# A nanobody against a FabA domain protein

The target was a FabA domain protein from Teredinibacter turnerae: MLIQYQQVSAEHPCFAGHFPGNPLVPGALLLSWVAAYFQVASAGELVAIKNAKFLRPVRPGDQLTYEFDVKSGRPSTGTVRPEAVETQLPENVFLDGAGVGKFSVLITGSAAVVVATGSFEYRA

The starting binder was a 119-residue nanobody: QVQLVESGGGLVQAGGSLRLSCAASGSISSNNWSGWYRQAPGKQRELVATINRYGSTDYADSVKGRFTISRDNAKNTVYLQMNSLKPEDTAVYYCRHRTLRDGTAYDYWGQGTQVTVSS

The predicted pose of the binder on its target:
Amino acid sequence: MLIQYQQVSAEHPCFAGHFPGNPLVPGALLLSWVAAYFQVASAGELVAIKNAKFLRPVRPGDQLTYEFDVKSGRPSTGTVRPEAVETQLPENVFLDGAGVGKFSVLITGSAAVVVATGSFEYRA
Amino acid sequence: QVQLVESGGGLVQAGGSLRLSCAASGSISSNNWSGWYRQAPGKQRELVATINRYGSTDYADSVKGRFTISRDNAKNTVYLQMNSLKPEDTAVYYCRHRTLRDGTAYDYWGQGTQVTVSS
Repeated sequence: MLIQYQQVSAEHPCFAGHFPGNPLVPGALLLSWVAAYFQVASAGELVAIKNAKFLRPVRPGDQLTYEFDVKSGRPSTGTVRPEAVETQLPENVFLDGAGVGKFSVLITGSAAVVVATGSFEYRA
Repeated sequence: QVQLVESGGGLVQAGGSLRLSCAASGSISSNNWSGWYRQAPGKQRELVATINRYGSTDYADSVKGRFTISRDNAKNTVYLQMNSLKPEDTAVYYCRHRTLRDGTAYDYWGQGTQVTVSS
């Protein structure tokens, strides 16, 4: 599973006018971040996002975790030493073709809360 | 504008070693995904080594145990240490960086460096 982290900037321009007194990240922007964070996690590029569900709002300052479960990628278990740090280093996945996967976006803090889910198609 | 420049290629005997460097000419965040690709004559470009934003590495099976990717964030440089080279490793080697800037992903490629392994 590929994992990426983001601190949502409180000064992000998306909050102007969306909405006064209740700033929220637009769903379309969140999906664009899903695509962008997949690209910096891997050799892959999202070519389609399907079945996206927005379960909770994302707000200024939220700490987001992106999880990508890639079905046809090869896990990077052969090059990472098992140092009993399974919770500290995000996994790497070797992408050398096209495939499908699922994503989740979570707000992380005292308790993790899922804010969006979906499926995707990718190409390497 | 960021440009990537590979260096360290050349001619080497089978069993030898080379170290490739990929230097960025602009500001690149340490949180980049970086990879080395290679393309032999008449073949498609293939990914051979990766290092993600968090320093986790992976390799193609054909180079695993012989090649090591590393990154020096202070120098904005990514390396490929190639040991136990084989004639089959002969190719042009390209580095690639993928970065985020203001939520937008950017994709940069070097122009390549020739590696030739003689038997």

The site included a helical stretch of the target from Trp33 to Ser42, which faced the binder's CDR1 and CDR3. A strand around Gln4 and loops bearing Arg74 and Pro90 to Phe94 met CDR2 and the neighbouring framework.

All structures and binding effects described here were computed, and none was measured. Each mutant was compared with the parent sequence, the best design up to that point. Residues are numbered sequentially along each chain, not by an antibody scheme.

## Trp33Leu

The binder's Trp33, in CDR1, lay against target residues Val40 to Ala43. With leucine there, predicted affinity fell sharply. No reliable complex emerged, perhaps because leucine could not cover the surface spanned by the indole ring.

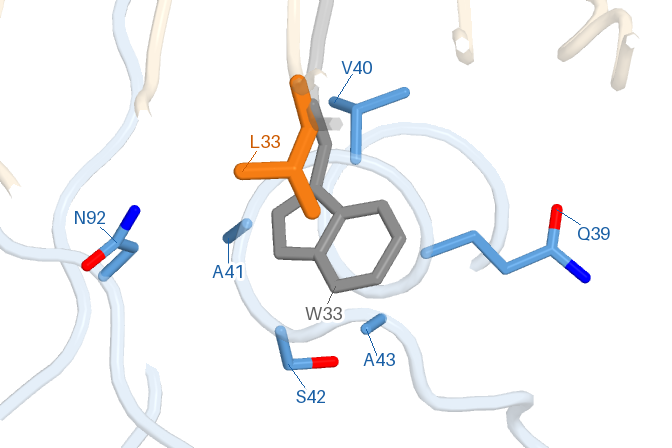
Trp33Leu beside target Val40 to Ala43, with the old side chain gray, the new one orange and target residues blue. The close-ups each come from a single predicted structure, whose polar contacts are dashed; the text goes by what most predictions agree on, which may be fewer bonds.

## Arg98Gly

Arg98, in CDR3, touched target Gln39 and hydrogen-bonded to the backbone of Gln39, Ser42, Ala43 and Gly44. Glycine brought a large fall in predicted affinity. The binder's placement became uncertain, probably because nothing replaced the side chain at the end of the helix.

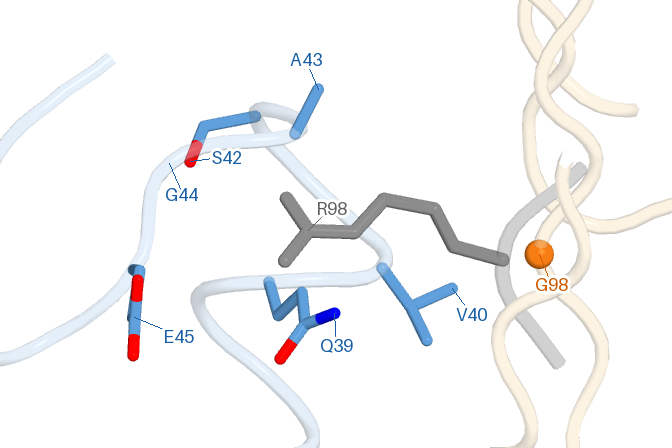
Arg98Gly near target Gln39 and Ser42 to Gly44.

## Asn52Phe

Asn52, in CDR2, only grazed target Pro90, Glu91 and Asn92. Predicted affinity fell steeply for the phenylalanine mutant. It found no dependable binding position, suggesting too little room for a rigid ring.

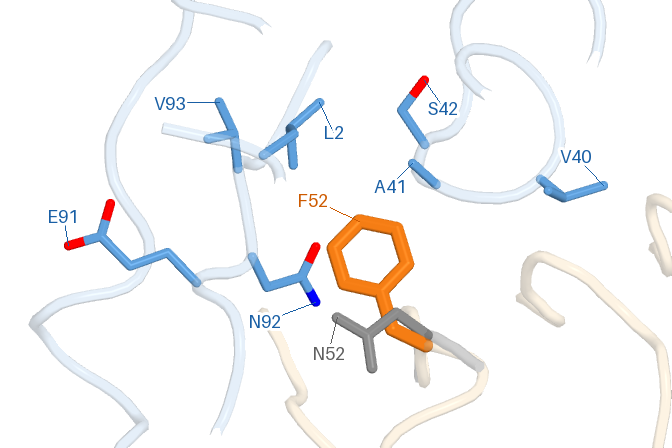
Asn52Phe overlaid on the parent pose, near target Ser42, Glu91 and Asn92.

## Asp58Ser and Gly103Arg

Asp58, in CDR2, formed a salt bridge with target Arg74 and touched Ser76 and Phe94, while Gly103, in CDR3, brushed the target's Trp33 and Ala36. Changing them to serine and arginine made predicted affinity fall heavily. No credible pose remained, and either lost contact at 58 or added bulk at 103 could have been responsible.

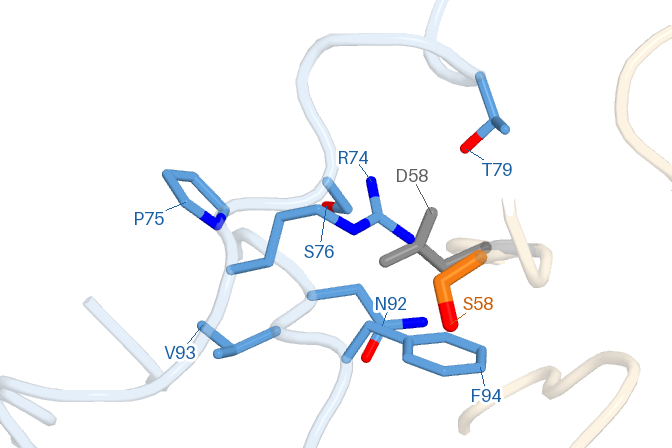
Asp58Ser overlaid on the parent pose, near target Arg74, Ser76 and Phe94.

## Trp33Arg and Tyr54Ser

This mutant replaced the binder's Trp33, beside target Val40 to Ala43, and CDR2's Tyr54, which touched target Tyr5 and Pro90 and hydrogen-bonded to the Tyr5 backbone. Predicted affinity fell far below the parent's. The complex was poorly defined, plausibly from losing two aromatic surfaces, though their shares could not be separated.

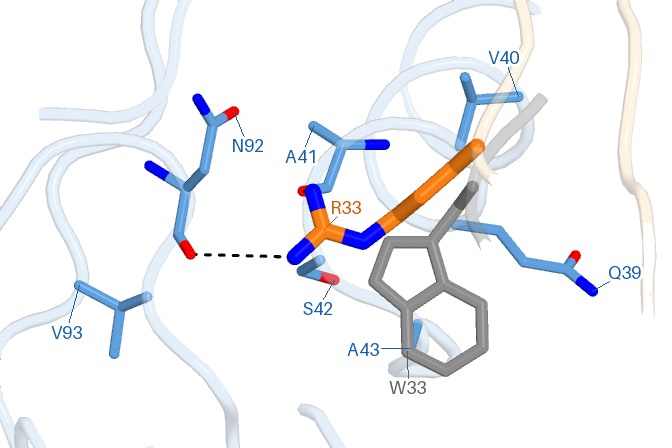
Trp33Arg beside target Val40 to Ala43.

## Asn52Arg and Tyr59His

Asn52 lay at the edge of the target's Pro90 loop, and Tyr59 hydrogen-bonded through its backbone to target Arg74. Arginine and histidine together caused a large fall in predicted affinity. The binder had no clear placement. Crowding at 52 would agree with the phenylalanine result, but histidine may have contributed.

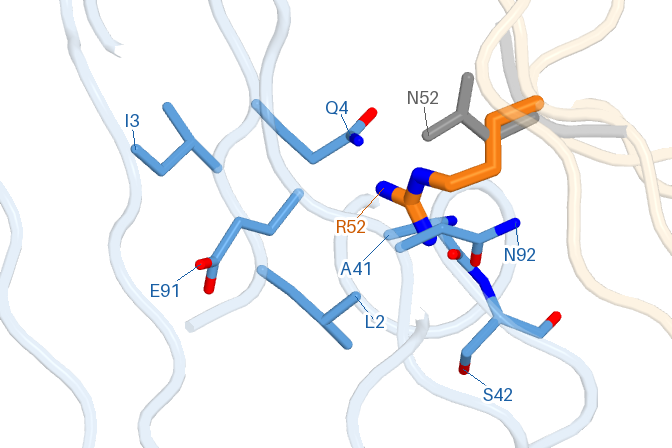
Asn52Arg overlaid on the parent pose, near target Gln4, Glu91 and Asn92.

## Asn52Leu and Tyr59Asp

The same two residues, facing the target's Pro90 loop and Arg74, became leucine and aspartate. Predicted affinity held about level, and the parent sequence was kept. Leu52 rested on target Pro90 and Asn92, and Asp59 preserved the backbone bond, which needs no particular side chain. Binder Asn32 gained contact with target Val40, while contacts from Trp33 to Val40, Arg53 to Gln4 and Tyr54 to Tyr5 were lost. Position 52 apparently accepted moderate bulk.

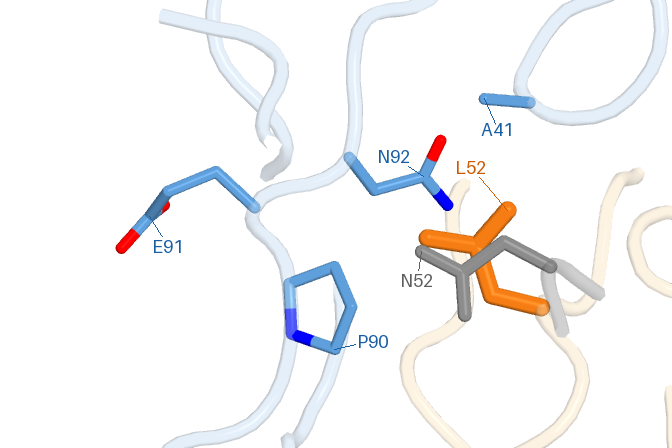
Asn52Leu near target Pro90, Glu91 and Asn92.

## Asp58Asn and Gly103Val

Asp58, paired with target Arg74, became asparagine, and Gly103, barely reaching the target helix, became valine. Predicted affinity rose, and this mutant became the parent sequence.

Asn58 gave up the salt bridge, hydrogen-bonded to the target's Asn92 backbone and stayed against Phe94. Val103 met the target's Trp33, and binder Thr50 and Asn52 added hydrogen bonds to Asn92 and Pro90. Unlike aspartate, asparagine can donate to a backbone carbonyl, while valine offers more nonpolar surface than glycine. Either or both could explain the gain.

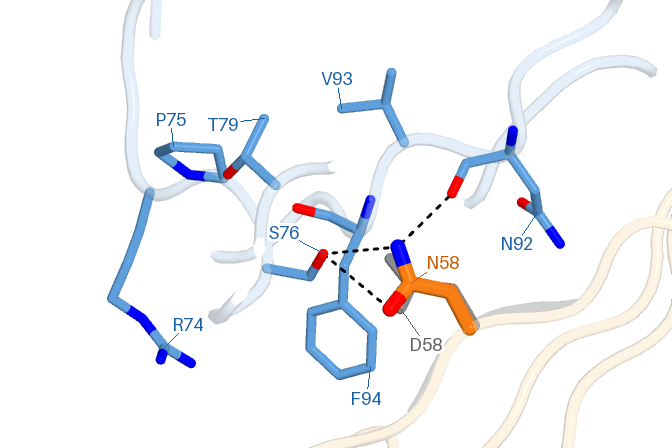
Asp58Asn among target Arg74, Asn92 and Phe94.

## Asn32Val

Asn32, in CDR1, had no lasting contact with the target. Predicted affinity fell sharply with valine. No convincing complex formed, which the contacts did not explain; a beta-branched residue may have distorted the loop.

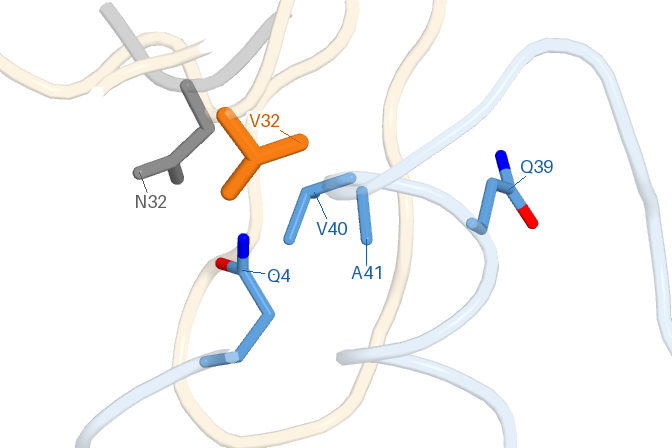
Asn32Val overlaid on the parent pose, near target Gln4 and Val40.

## Tyr54His and Tyr59Asp

In this parent, Tyr54 rested on target Tyr5 and Pro90, and Tyr59 skimmed Phe94. A steep fall in predicted affinity followed their replacement by histidine and aspartate. The pose was unresolved. Asp59 had been tolerated in another background, so the smaller, more polar ring at 54 was the likelier cause, though it was not tested alone.

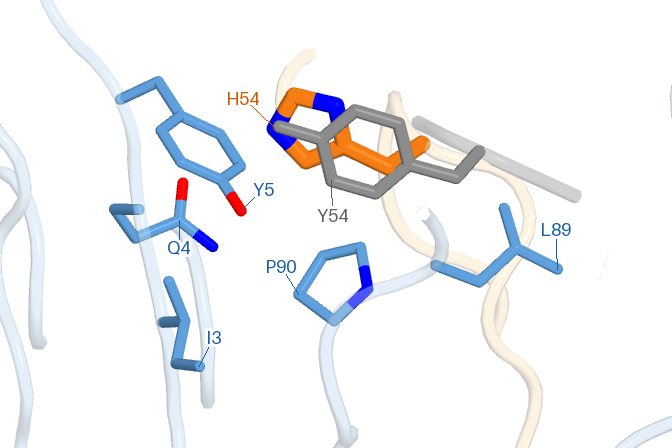
Tyr54His near target Tyr5 and Pro90.

## Arg98Ile

Arg98 still made its backbone hydrogen bonds at the end of the target helix and touched Gln39 and Ala43. With isoleucine, predicted affinity rose, and the edit was carried forward.

Ile98 fitted against target Gln39, Val40 and Ala43, and Val103 reached target Tyr37. Binder Trp33 lost contact with Ala41, Tyr54 with Tyr5, and Thr50 lost its backbone bond to Asn92. Read alongside glycine, this suggested that the position needed filling, and that nonpolar contact could outweigh hydrogen bonds that require stripping water from a charge.

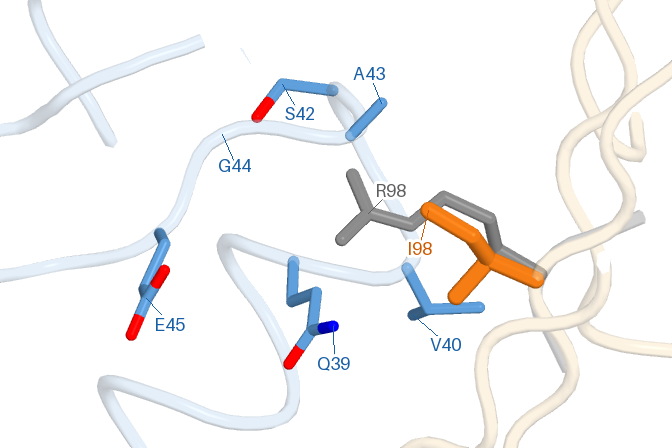
Arg98Ile near target Gln39, Val40 and Ala43.

## Ile98Phe and Ala105Val

Ile98 touched target Gln39, Val40 and Ala43, and CDR3's Ala105 sat against Ala36 and Gln39. Enlarging both made predicted affinity fall a long way.

The binder shifted: Phe98 lost Ala43, and Val105 only brushed Ala36. CDR1 exchanged some contacts along the helix, while Thr50 and Ser56 lost hydrogen bonds to target Asn92. Extra bulk at one or both positions probably levered the binder out of place.

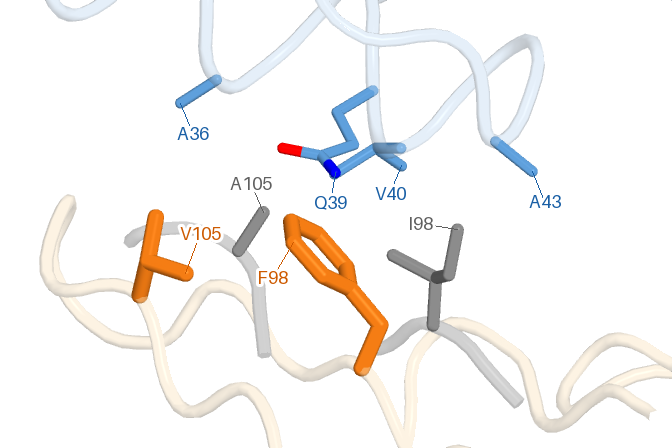
Ile98Phe and Ala105Val against target Ala36, Gln39, Val40 and Ala43.

## Thr50Arg and Tyr59Asp

Thr50, in CDR2, hydrogen-bonded to target Asn92, and Tyr59 lightly touched Phe94. For the arginine and aspartate mutant, predicted affinity fell drastically. No trustworthy pose was found. Arginine may have been too long for this space, although a role for Asp59 could not be excluded.

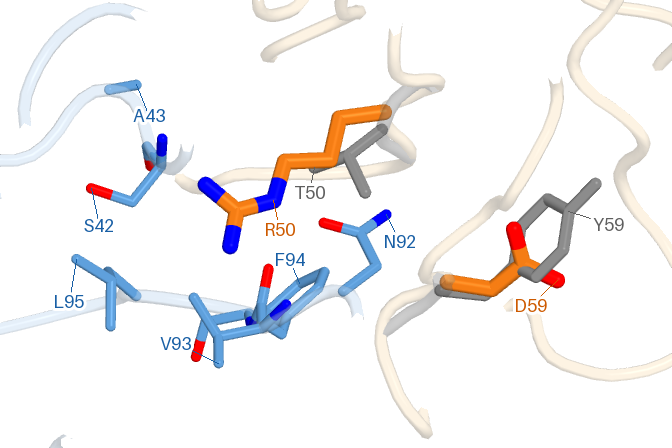
Thr50Arg and Tyr59Asp overlaid on the parent pose, near target Asn92 to Leu95.

## Ser34Ile and Val103Asp

Ser34, in CDR1, made no persistent target contact, whereas Val103 lay against the target's Trp33 and Tyr37. Isoleucine and aspartate produced a rise in predicted affinity, and both entered the parent sequence.

Asp103 kept both aromatic contacts and hydrogen-bonded to target Gln6 and Tyr37. Binder Asn52 bonded to the Glu91 backbone, and Thr50 now reached Asn92 through its backbone instead of its side chain. A short carboxylate seemed well matched to the amide and hydroxyl donors nearby. Ile34 stayed clear of the target but may have helped indirectly.

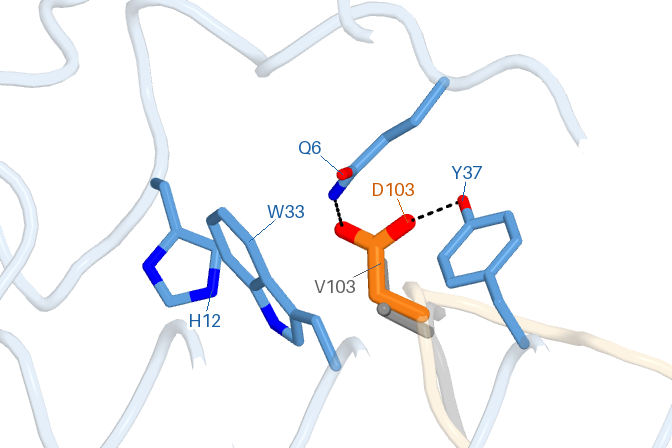
Val103Asp among target Gln6, Trp33 and Tyr37.

## Asn58Phe and Arg96Leu

Asn58 bonded to the target's Asn92 backbone and touched Phe94, while Arg96, in CDR3, grazed Ala43. Predicted affinity fell greatly when both became hydrophobic. The binder's position was indeterminate. Phenylalanine could not supply the hydrogen bond, and leucine might have unsettled CDR3.

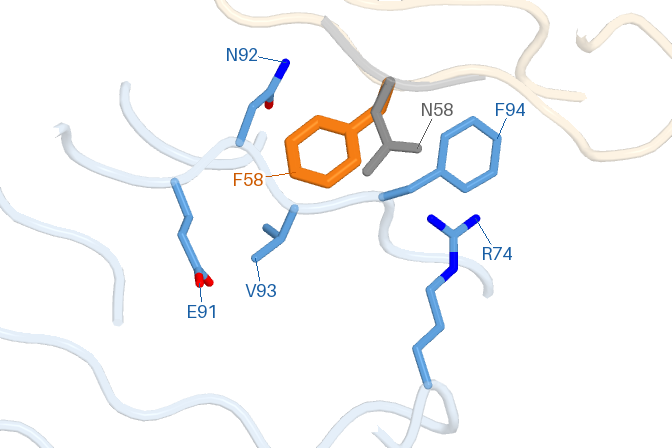
Asn58Phe overlaid on the parent pose, near target Arg74, Asn92 and Phe94.

## Thr50Val

Thr50, whose backbone bonded to target Asn92, was replaced by the similarly shaped valine. Predicted affinity fell, though less severely than in the other losses.

The pose moved and Val50 met target Leu89. Binder Asn31 lost its contacts with Gln4 and Val40, and Asn52 its bond to Glu91. The hydroxyl may have helped position CDR2, since a backbone bond alone would not explain a preference for threonine.

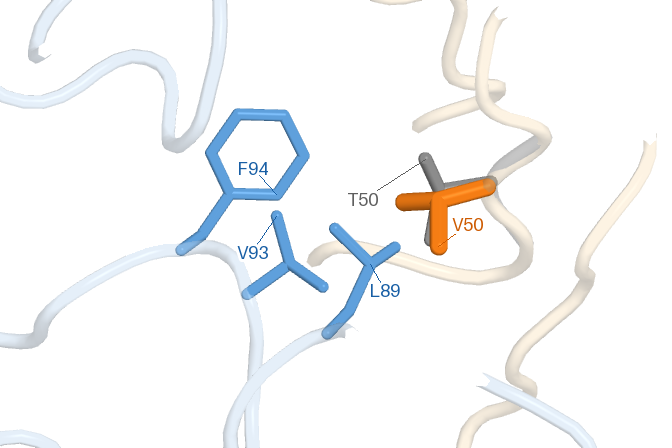
Thr50Val near target Leu89, Val93 and Phe94, with the parent binder overlaid on the new pose.

## What this target wants from a binder

The best design carried Ser34Ile, Asp58Asn, Arg98Ile and Gly103Asp. Its modelled interface was well defined and its predicted affinity far above the start: QVQLVESGGGLVQAGGSLRLSCAASGSISSNNWIGWYRQAPGKQRELVATINRYGSTNYADSVKGRFTISRDNAKNTVYLQMNSLKPEDTAVYYCRHITLRDDTAYDYWGQGTQVTVSS

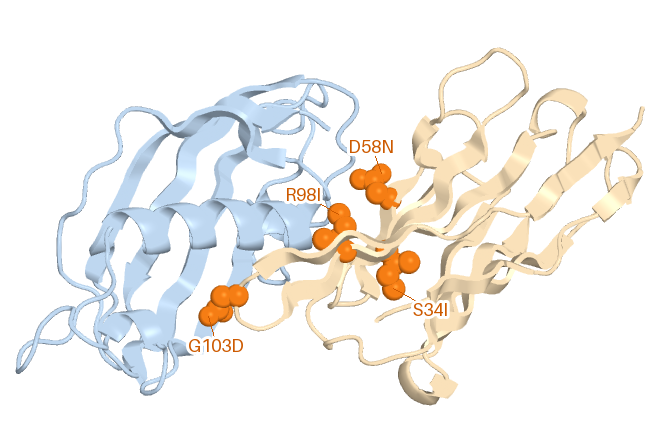
The final complex, with the target pale blue, the binder pale orange and side chains that differ from the start as orange spheres.

Along the target helix, the predictions favored nonpolar side chains of the right size: binder Trp33 over Ser42 and Ala43, and Ile98 over Gln39, Val40 and Ala43, supported by Leu100 and a small Ala105. Asp103, introduced with Ile34, supplied a short acceptor for target Gln6 and Tyr37.

Around target Asn92, they favored compact polar residues, with binder Thr50, Asn52, Ser56 and Asn58 making hydrogen bonds that involved backbone atoms. Binder Tyr54 covered Pro90, and Leu47, Asn58 and Ala60 met Phe94. The salt bridge to Arg74 was dispensable.

The predictions argued against large residues at binder positions 50, 52 and 58, enlarging 98 and 105 together, emptying 98, and replacing Trp33 or Tyr54, although several of these warnings came only from paired edits. They also favored keeping Asn32, despite its lack of steady target contact.